Student: The target is a bacterial ester cyclase: MTHEENPKQTALNWAVAYNRHDPDEAAALYSDLVTNVQLPWANAVHGREAMRSTFVKVFEAFPDIKVEVENVFGEGPWVTVEWRFKGTMAGEFAGHPPNNSRFEMRGCEVFQVTGGKIVAQRGYWDKATMFAQLSINGDC

The starting minibinder is: NEEFLKSLLRVAAKALKRAEEDPDSEELKAVVETYYAEFSQYYDEYAESSPEFARIYEELKDFLERNQ

Predicted starting complex, target first:
């Protein structure tokens, strides 16, 4: 275990990078072997390059996106962040054109951090709540 | 989709190569196990249409059988 960074700090740095809208800073937190599962989506994201692309897409869809960290729990390499995200849908999202609607919702992100890098990530949040707030239909 | 499959194949192949070069690494073995499980989940969707998917699937399987 490295003593220079701990898993909780890596998860907090993820939120900082998100709020800076910096896809390179965000991607640098990840192992090049990472798997990121967002439970609302069918397909996981694999690898640092694909994670960077995901961040670019989210910042394009929600240019004002902001995350607030409400709680952080950690044990060994595992960290859970309770978060609150908000943003305005000013770009394409989930196959829907922009409609300038807003969302604000809570969720949970689980990280596995090894060697100072995120090797696994799981997002647990309610798709129906987000889609209702954004006034979009799709994956019923 | 095409981007998903491309990334899955690339990263799984990288994980397998590193695990083969360091077979005593429990971390890398666990990563290969994760990718084998995911390949198994998508097998019916991609095995016939993607020769590369099918090949990497068999390589993941063979690695885990040899290193059980």
């Amino acid at each position: 275990m490295t003593h220079e960074e701990n898993p909780k700090q890596t998860a907090l740095n993820w939120a900082v990078a998100y709020n800076r809208h910096d896809p390179d800073e965000a991607a640098a937190l990840y192992s090049d072997l990472v798997t990121n599962v967002q439970l609302p989506w069918a397909n996981a994201v694999h690898g640092r390059e694909a994670m960077r692309s995901t961040f670019v897409k989210v910042f394009e869809a929600f240019p004002d996106i902001k995350v607030e960290v409400e709680n952080v729990f950690g044990e060994g390499p595992w960290v859970t962040v309770e978060w609150r995200f908000k943003g305005t849908m000013a770009g394409e999202f989930a196959g829907h054109p922009p409609n300038n609607s807003r969302f604000e919702m809570r969720g949970c992100e689980v990280f596995q951090v090894t060697g100072g890098k995120i090797v696994a990530q799981r997002g647990y949040w309610d798709k129906a709540t987000m889609f209702a707030q954004l006034s979009i239909n799709g994956d019923c | 989709n095409e981007e998903f499959l491309k990334s899955l194949l690339r990263v799984a192949a990288k994980a397998l190569k590193r695990a083969e070069e360091d077979p005593d690494s429990e971390e890398l073995k666990a990563v290969v196990e994760t990718y084998y499980a995911e390949f198994s989940q998508y097998y019916d969707e991609y095995a016939e249409s993607s020769p590369e998917f099918a090949r990497i699937y068999e390589e993941l399987k063979d690695f885990l059988e040899r290193n059980q």

All structures and binding effects here come from computation rather than measurement. What does p.Glu3Ala do?

Tutor: Binder Glu3, in helix 1, makes no lasting contact with the target. Predicted binding is essentially unchanged. Alanine makes none either, and the starting sequence remains the best design so far.

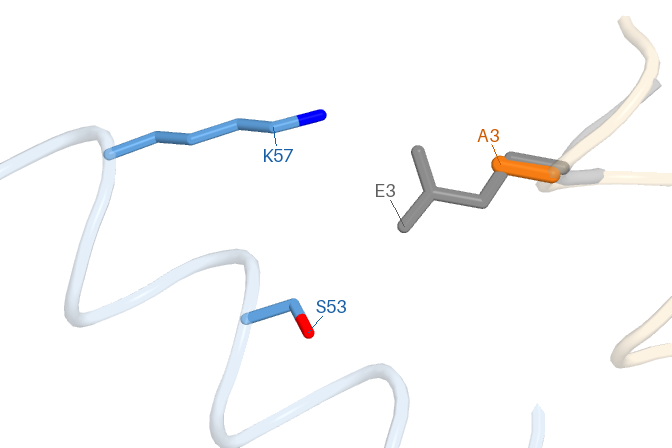
p.Glu3Ala near target Ser53 and Lys57, with the old side chain gray, the new one orange and target residues blue. Throughout, dashed lines are the polar contacts of just the one model drawn; some don't hold up in repeat predictions, and the text doesn't count them.

Student: What about p.Arg18Trp with p.Leu28Trp?

Tutor: Arg18, in helix 1, forms a salt bridge with target Asp32, while Leu28, in helix 2, grazes target Leu33. Predicted affinity decreases sharply. No reliable binding arrangement emerges; lost charge pairing or added bulk could be responsible.

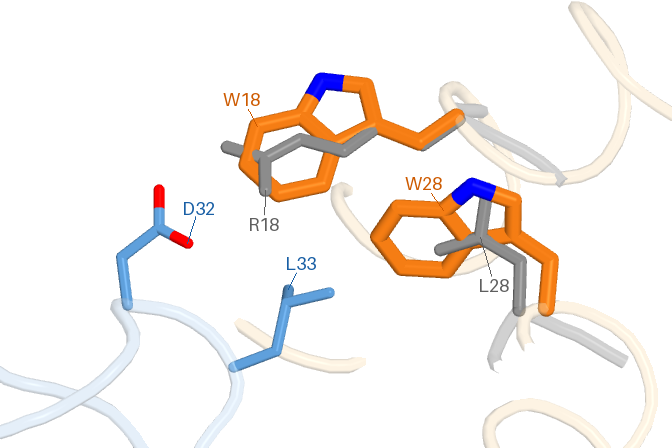
p.Arg18Trp and p.Leu28Trp, overlaid on the earlier pose, beside target Asp32 and Leu33.

Student: And p.Tyr35Asp?

Tutor: Binder Tyr35, in helix 2, hydrogen-bonds to the target's Thr35 and the backbone of Leu33 and Val34, and rests against its His46. The substitution is predicted to weaken binding greatly. The binder has no convincing placement, probably because aspartate lacks both the reach and the ring.

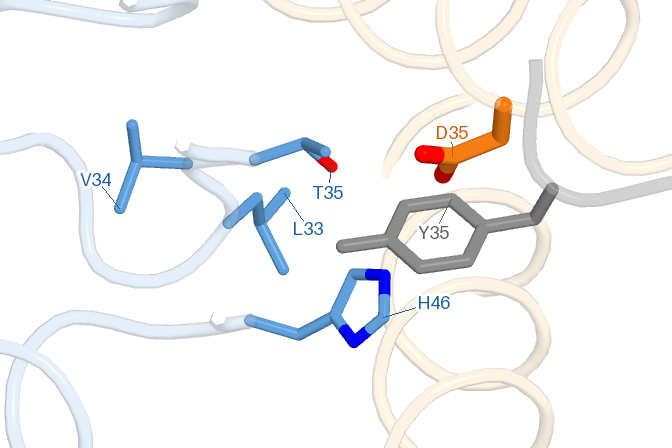
p.Tyr35Asp beside target Leu33, Val34, Thr35 and His46.

Student: How does p.Arg18Val fare?

Tutor: Arg18 is the partner of target Asp32. Predicted binding is reduced. Valine holds no steady contact, suggesting that this loop residue calls for a long, positive side chain.

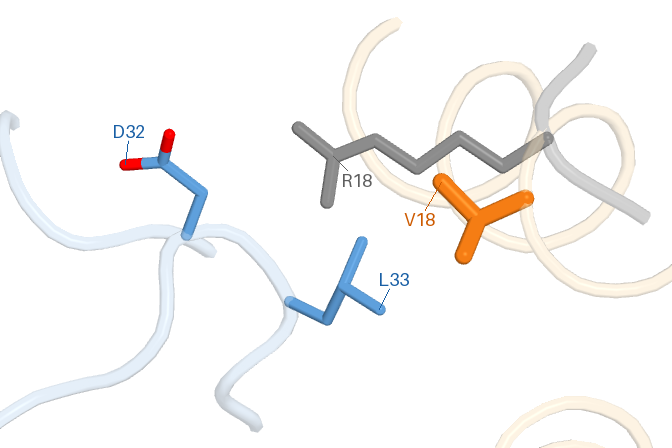
p.Arg18Val beside target Asp32 and Leu33.

Student: What happens with p.Glu38Val?

Tutor: Glu38, in helix 2, lies against target His46 and hydrogen-bonds to it. This candidate is much less likely to bind, by the model. Its position is uncertain, plausibly because valine cannot hydrogen-bond to the histidine ring.

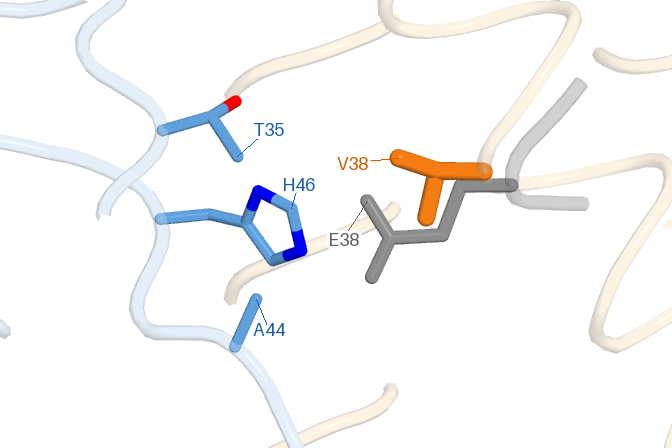
p.Glu38Val beside target Thr35, Ala44 and His46.

Student: Suppose we combine p.Arg18Ile and p.Leu28Val?

Tutor: These replace the bridge to target Asp32 and a light touch on target Leu33. The pair is predicted to impair binding severely. Ile18 only brushes Leu33, and Val28 has no stable contact. The missing bridge probably contributes, though the effects cannot be separated.

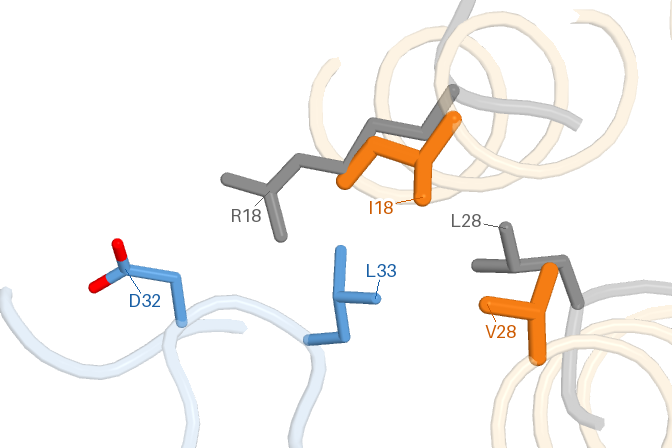
p.Arg18Ile and p.Leu28Val beside target Asp32 and Leu33.

Student: What of p.Ser7Tyr plus p.Lys14Tyr?

Tutor: In helix 1, Ser7 skims target His46 and Ala50, while Lys14 pairs with target Asp32 and leans on Leu33. Predicted affinity decreases steeply. No dependable pose appears, and either new ring might crowd the interface.

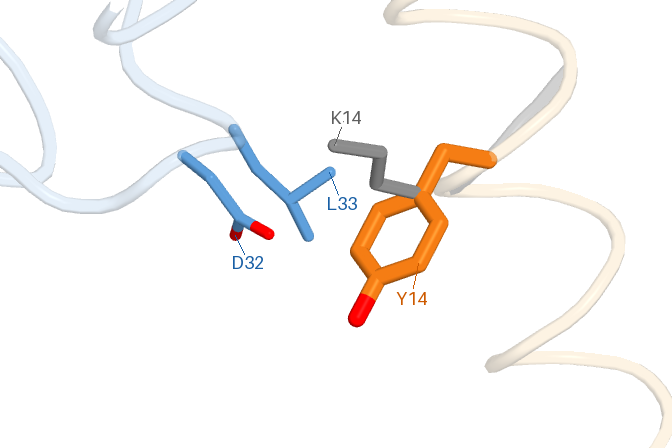
p.Lys14Tyr, overlaid on the earlier pose, beside target Asp32 and Leu33.

Student: And p.Val11Leu with p.Tyr42Phe?

Tutor: Val11, in helix 1, sits against target Leu33 and His46. Tyr42, in helix 2, hydrogen-bonds to target Asn43 and the Ala42 backbone. Predicted binding is greatly reduced. Without a trustworthy complex, it is unclear whether leucine's shape or the lost hydroxyl matters more.

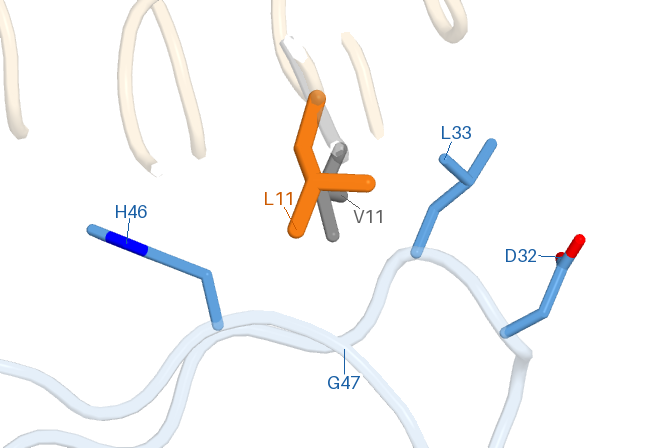
p.Val11Leu beside target Asp32, Leu33, His46 and Gly47.

Student: What do p.Arg18Asn and p.Glu27Phe do together?

Tutor: Arg18 bridges to target Asp32, and Glu27, in helix 2, rests on target Thr114. The combination is predicted to weaken binding substantially. The binder docks differently, with Phe27 against target Arg106, Gly107, Cys108, Tyr124 and Trp125, and Asn18 grazing Asn71, Phe73 and Glu82. These contacts apparently make a poor replacement for the original site.

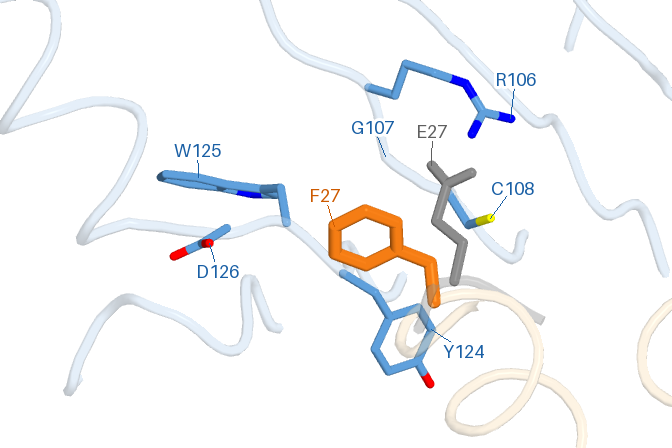
p.Glu27Phe, with the earlier binder overlaid on the new pose, beside target Arg106, Gly107, Cys108, Tyr124, Trp125 and Asp126.

Student: How about p.Val11Lys?

Tutor: Val11 offers a nonpolar surface to target Leu33 and His46. By the model, the candidate is far less likely to bind. It finds no clear placement, perhaps because burying a charge there is costly.

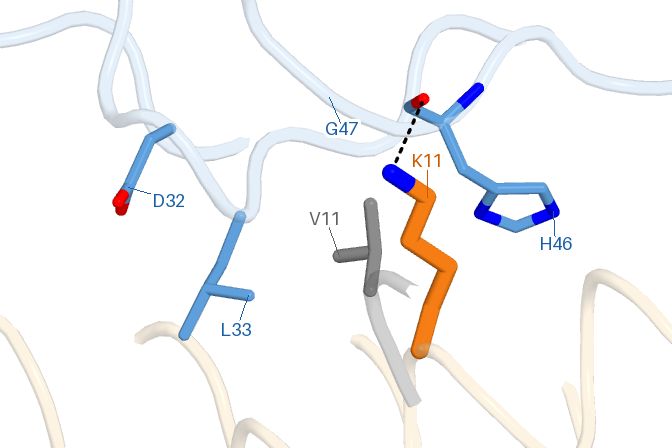
p.Val11Lys beside target Asp32, Leu33, His46 and Gly47.

Student: And p.Phe4Arg with p.Lys14Ala?

Tutor: Phe4, in helix 1, lies against target Asn43, and Lys14 contacts target Asp32 and Leu33. Predicted affinity decreases markedly. The pose is unresolved; losing the ring or losing the long side chain could each remove useful packing.

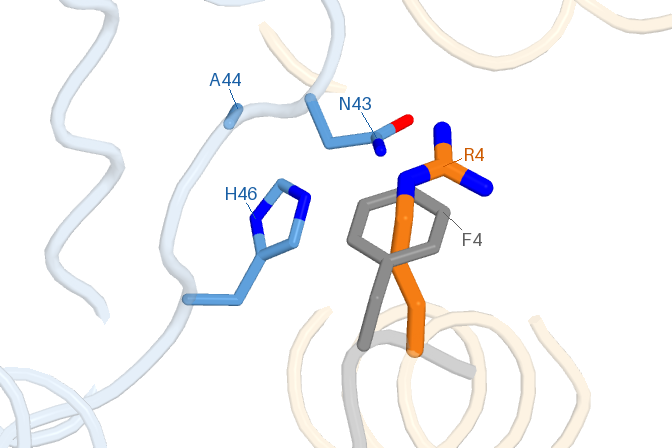
p.Phe4Arg beside target Asn43, Ala44 and His46.

Student: What about p.Phe4Tyr with p.Lys14Glu?

Tutor: Again, the old residues meet target Asn43, Asp32 and Leu33. This pair is predicted to impair binding. Tyr4 touches target Asn43, Ala44 and His46, while Glu14 keeps Leu33 but loses the salt bridge. Binder Arg18 and Val31 gain contacts with target Leu33 and Val119, respectively. A negative charge near Asp32 might outweigh these gains, but this pairing cannot establish that.

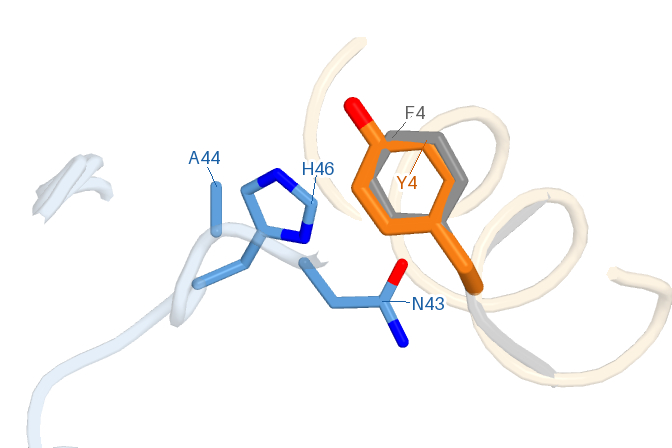
p.Phe4Tyr, with the earlier binder overlaid on the new pose, beside target Asn43, Ala44 and His46.

Student: What does p.Glu27Val do?

Tutor: Glu27 sits against target Thr114, on a strand. Predicted binding is strongly reduced. The binder shifts again, placing Val27 against target Arg106, Gly107 and Cys108. As with phenylalanine, a hydrophobic residue here may encourage a competing pose.

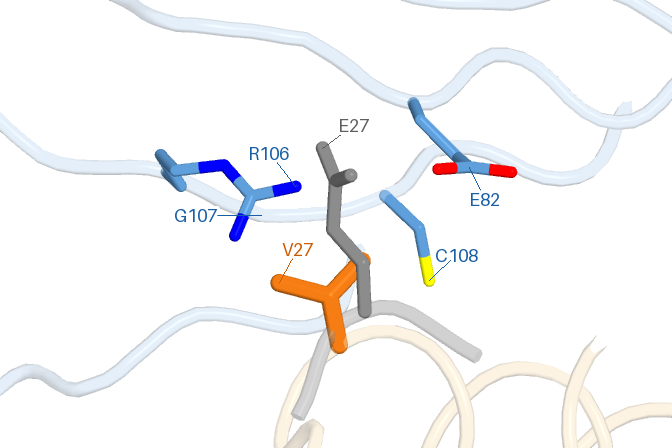
p.Glu27Val, with the earlier binder overlaid on the new pose, beside target Glu82, Arg106, Gly107 and Cys108.

Student: And p.Tyr42Lys?

Tutor: Binder Tyr42 hydrogen-bonds to the target loop at Ala42 and Asn43. The substitution is predicted to strengthen binding, and this becomes the best design so far. Lys42 only grazes those residues, so its contacts do not explain the gain.

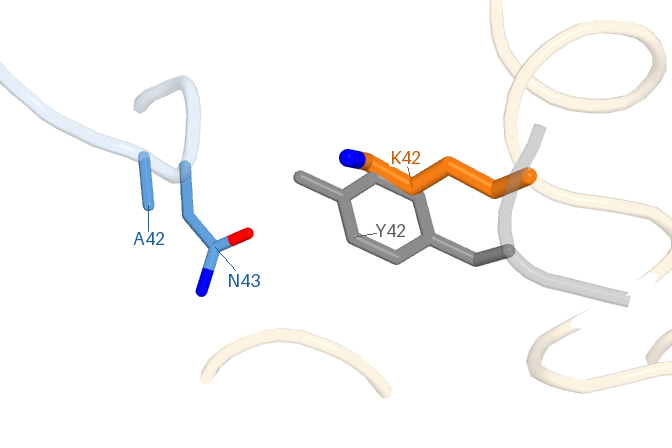
p.Tyr42Lys beside target Ala42 and Asn43.

Student: With Lys42 in place, what does p.Lys14Glu do?

Tutor: Lys14 still pairs with target Asp32 and touches Leu33. Predicted affinity stays about level, and the substitution is not kept. Glu14 retains the Leu33 contact, and binder Arg18 gains one. This salt bridge seems dispensable here, so charge reversal alone may not explain the earlier loss alongside p.Phe4Tyr.

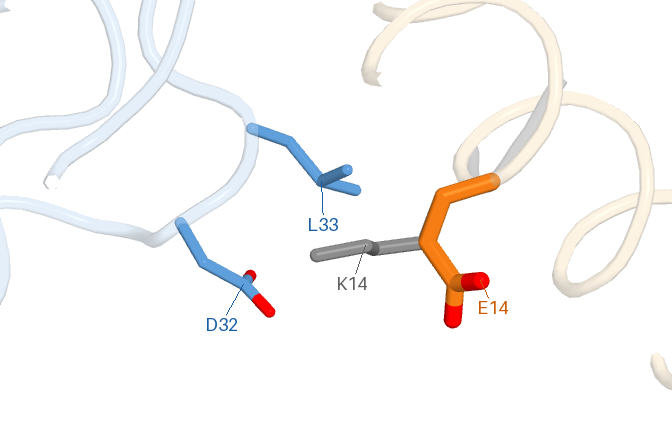
p.Lys14Glu beside target Asp32 and Leu33.

Student: What about p.Leu8Val with p.Glu38Asp?

Tutor: Leu8, in helix 1, lies against target His46, and Glu38 hydrogen-bonds to it. The pair is predicted to impair binding heavily. Both shorter residues still reach His46, and Asp38 keeps the hydrogen bond. Binder Arg18 and Thr34 gain packing on target Leu33 and Thr35, respectively, but binder Tyr35 loses its bond to Thr35. These changes do not clearly explain so large a drop.

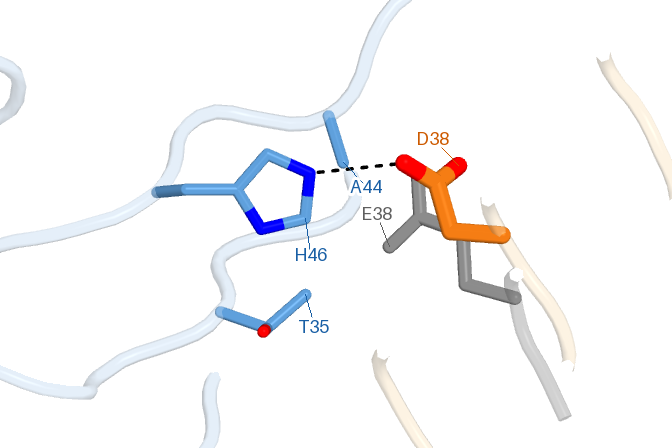
p.Glu38Asp beside target Thr35, Ala44 and His46.

Student: And p.Phe4Tyr with p.Val11Phe?

Tutor: In the best design so far, Phe4 touches target Asn43 and His46, and Val11 touches Leu33 and His46. Predicted affinity increases, so both substitutions carry forward. Tyr4 keeps the same partners, while Phe11 also reaches target Gly47. Binder Ser7 gains a hydrogen bond to His46, and Arg18 and Val31 settle against target Leu33 and Val119, respectively. The binder loses Lys14's salt bridge, Ala15's contact with Leu33 and a hydrogen bond from Tyr35 to His46. The new ring may cover the loops better, though neither substitution can take sole credit.

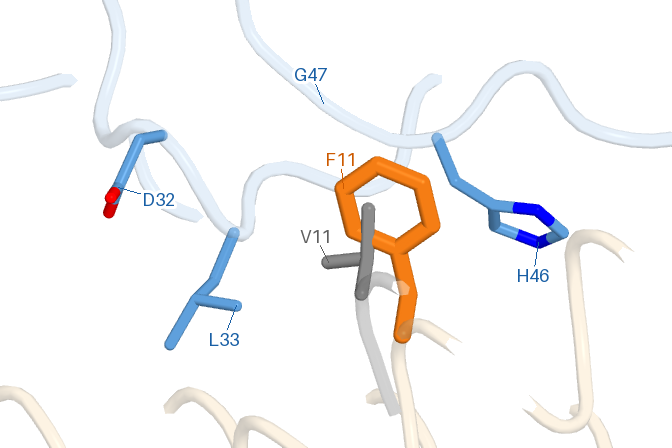
p.Val11Phe beside target Asp32, Leu33, His46 and Gly47.

Student: From there, what does p.Phe11Ser do?

Tutor: Phe11 spans target Leu33, His46 and Gly47. Predicted binding is drastically reduced. Serine only brushes these and Asp32. Binder Ala15 regains Leu33, but Tyr4 and Ser7 lose their hold on His46, suggesting that the ring also steadies neighboring contacts.

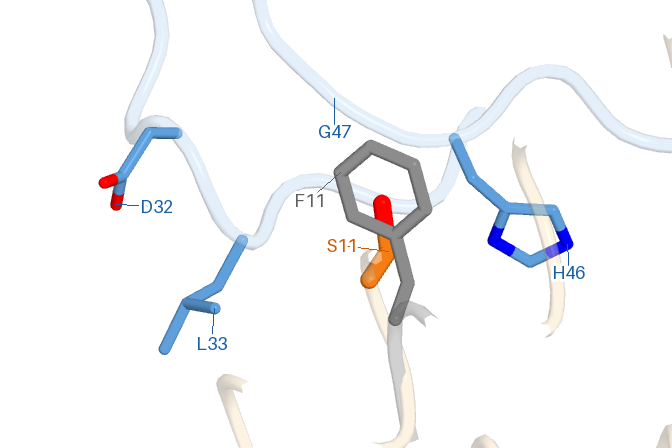
p.Phe11Ser beside target Asp32, Leu33, His46 and Gly47.

Student: Which design is best overall?

Tutor: The one carrying p.Phe4Tyr, p.Val11Phe and p.Tyr42Lys. It has a confidently modelled interface and is predicted to bind far better than the start.

Its sequence is: NEEYLKSLLRFAAKALKRAEEDPDSEELKAVVETYYAEFSQKYDEYAESSPEFARIYEELKDFLERNQ

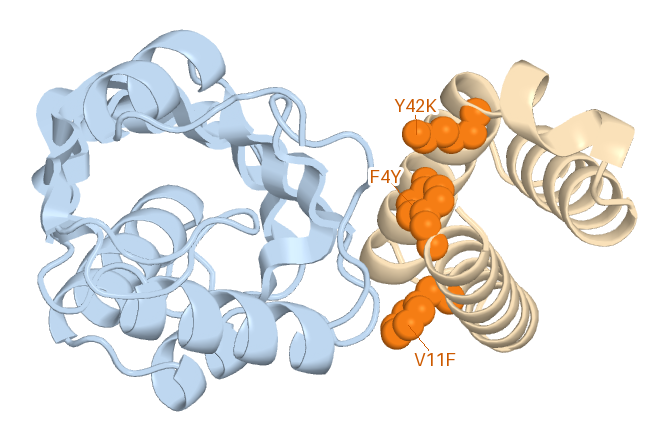
The final complex, with the target pale blue, the binder pale orange and side chains differing from the start as orange spheres.

Student: So what does this target want from a binder?

Tutor: The predictions favor covering the target's loop residues Leu33 and His46 with nonpolar surface, surrounded by polar contacts. On the binder, that means a hydrophobic residue at 11, with phenylalanine in the best design, supported by an aromatic ring at 4 and by Leu8. Tyr35 supplies packing and a hydrogen bond to the target backbone, Glu38 and Ser7 hydrogen-bond to His46, and Arg18 pairs with target Asp32. Lysine is favored at 42, where the final model shows it hydrogen-bonding to target Ala42 and Asn43. Position 3 tolerates alanine, and the charge at 14 appears negotiable.

The predictions argue against lysine or serine at 11, aspartate at 35, valine at 38, replacing Arg18, and shortening Leu8 and Glu38 together. They also favor keeping Glu27 beside target Thr114, since hydrophobic replacements accompany a different pose and much weaker predicted binding.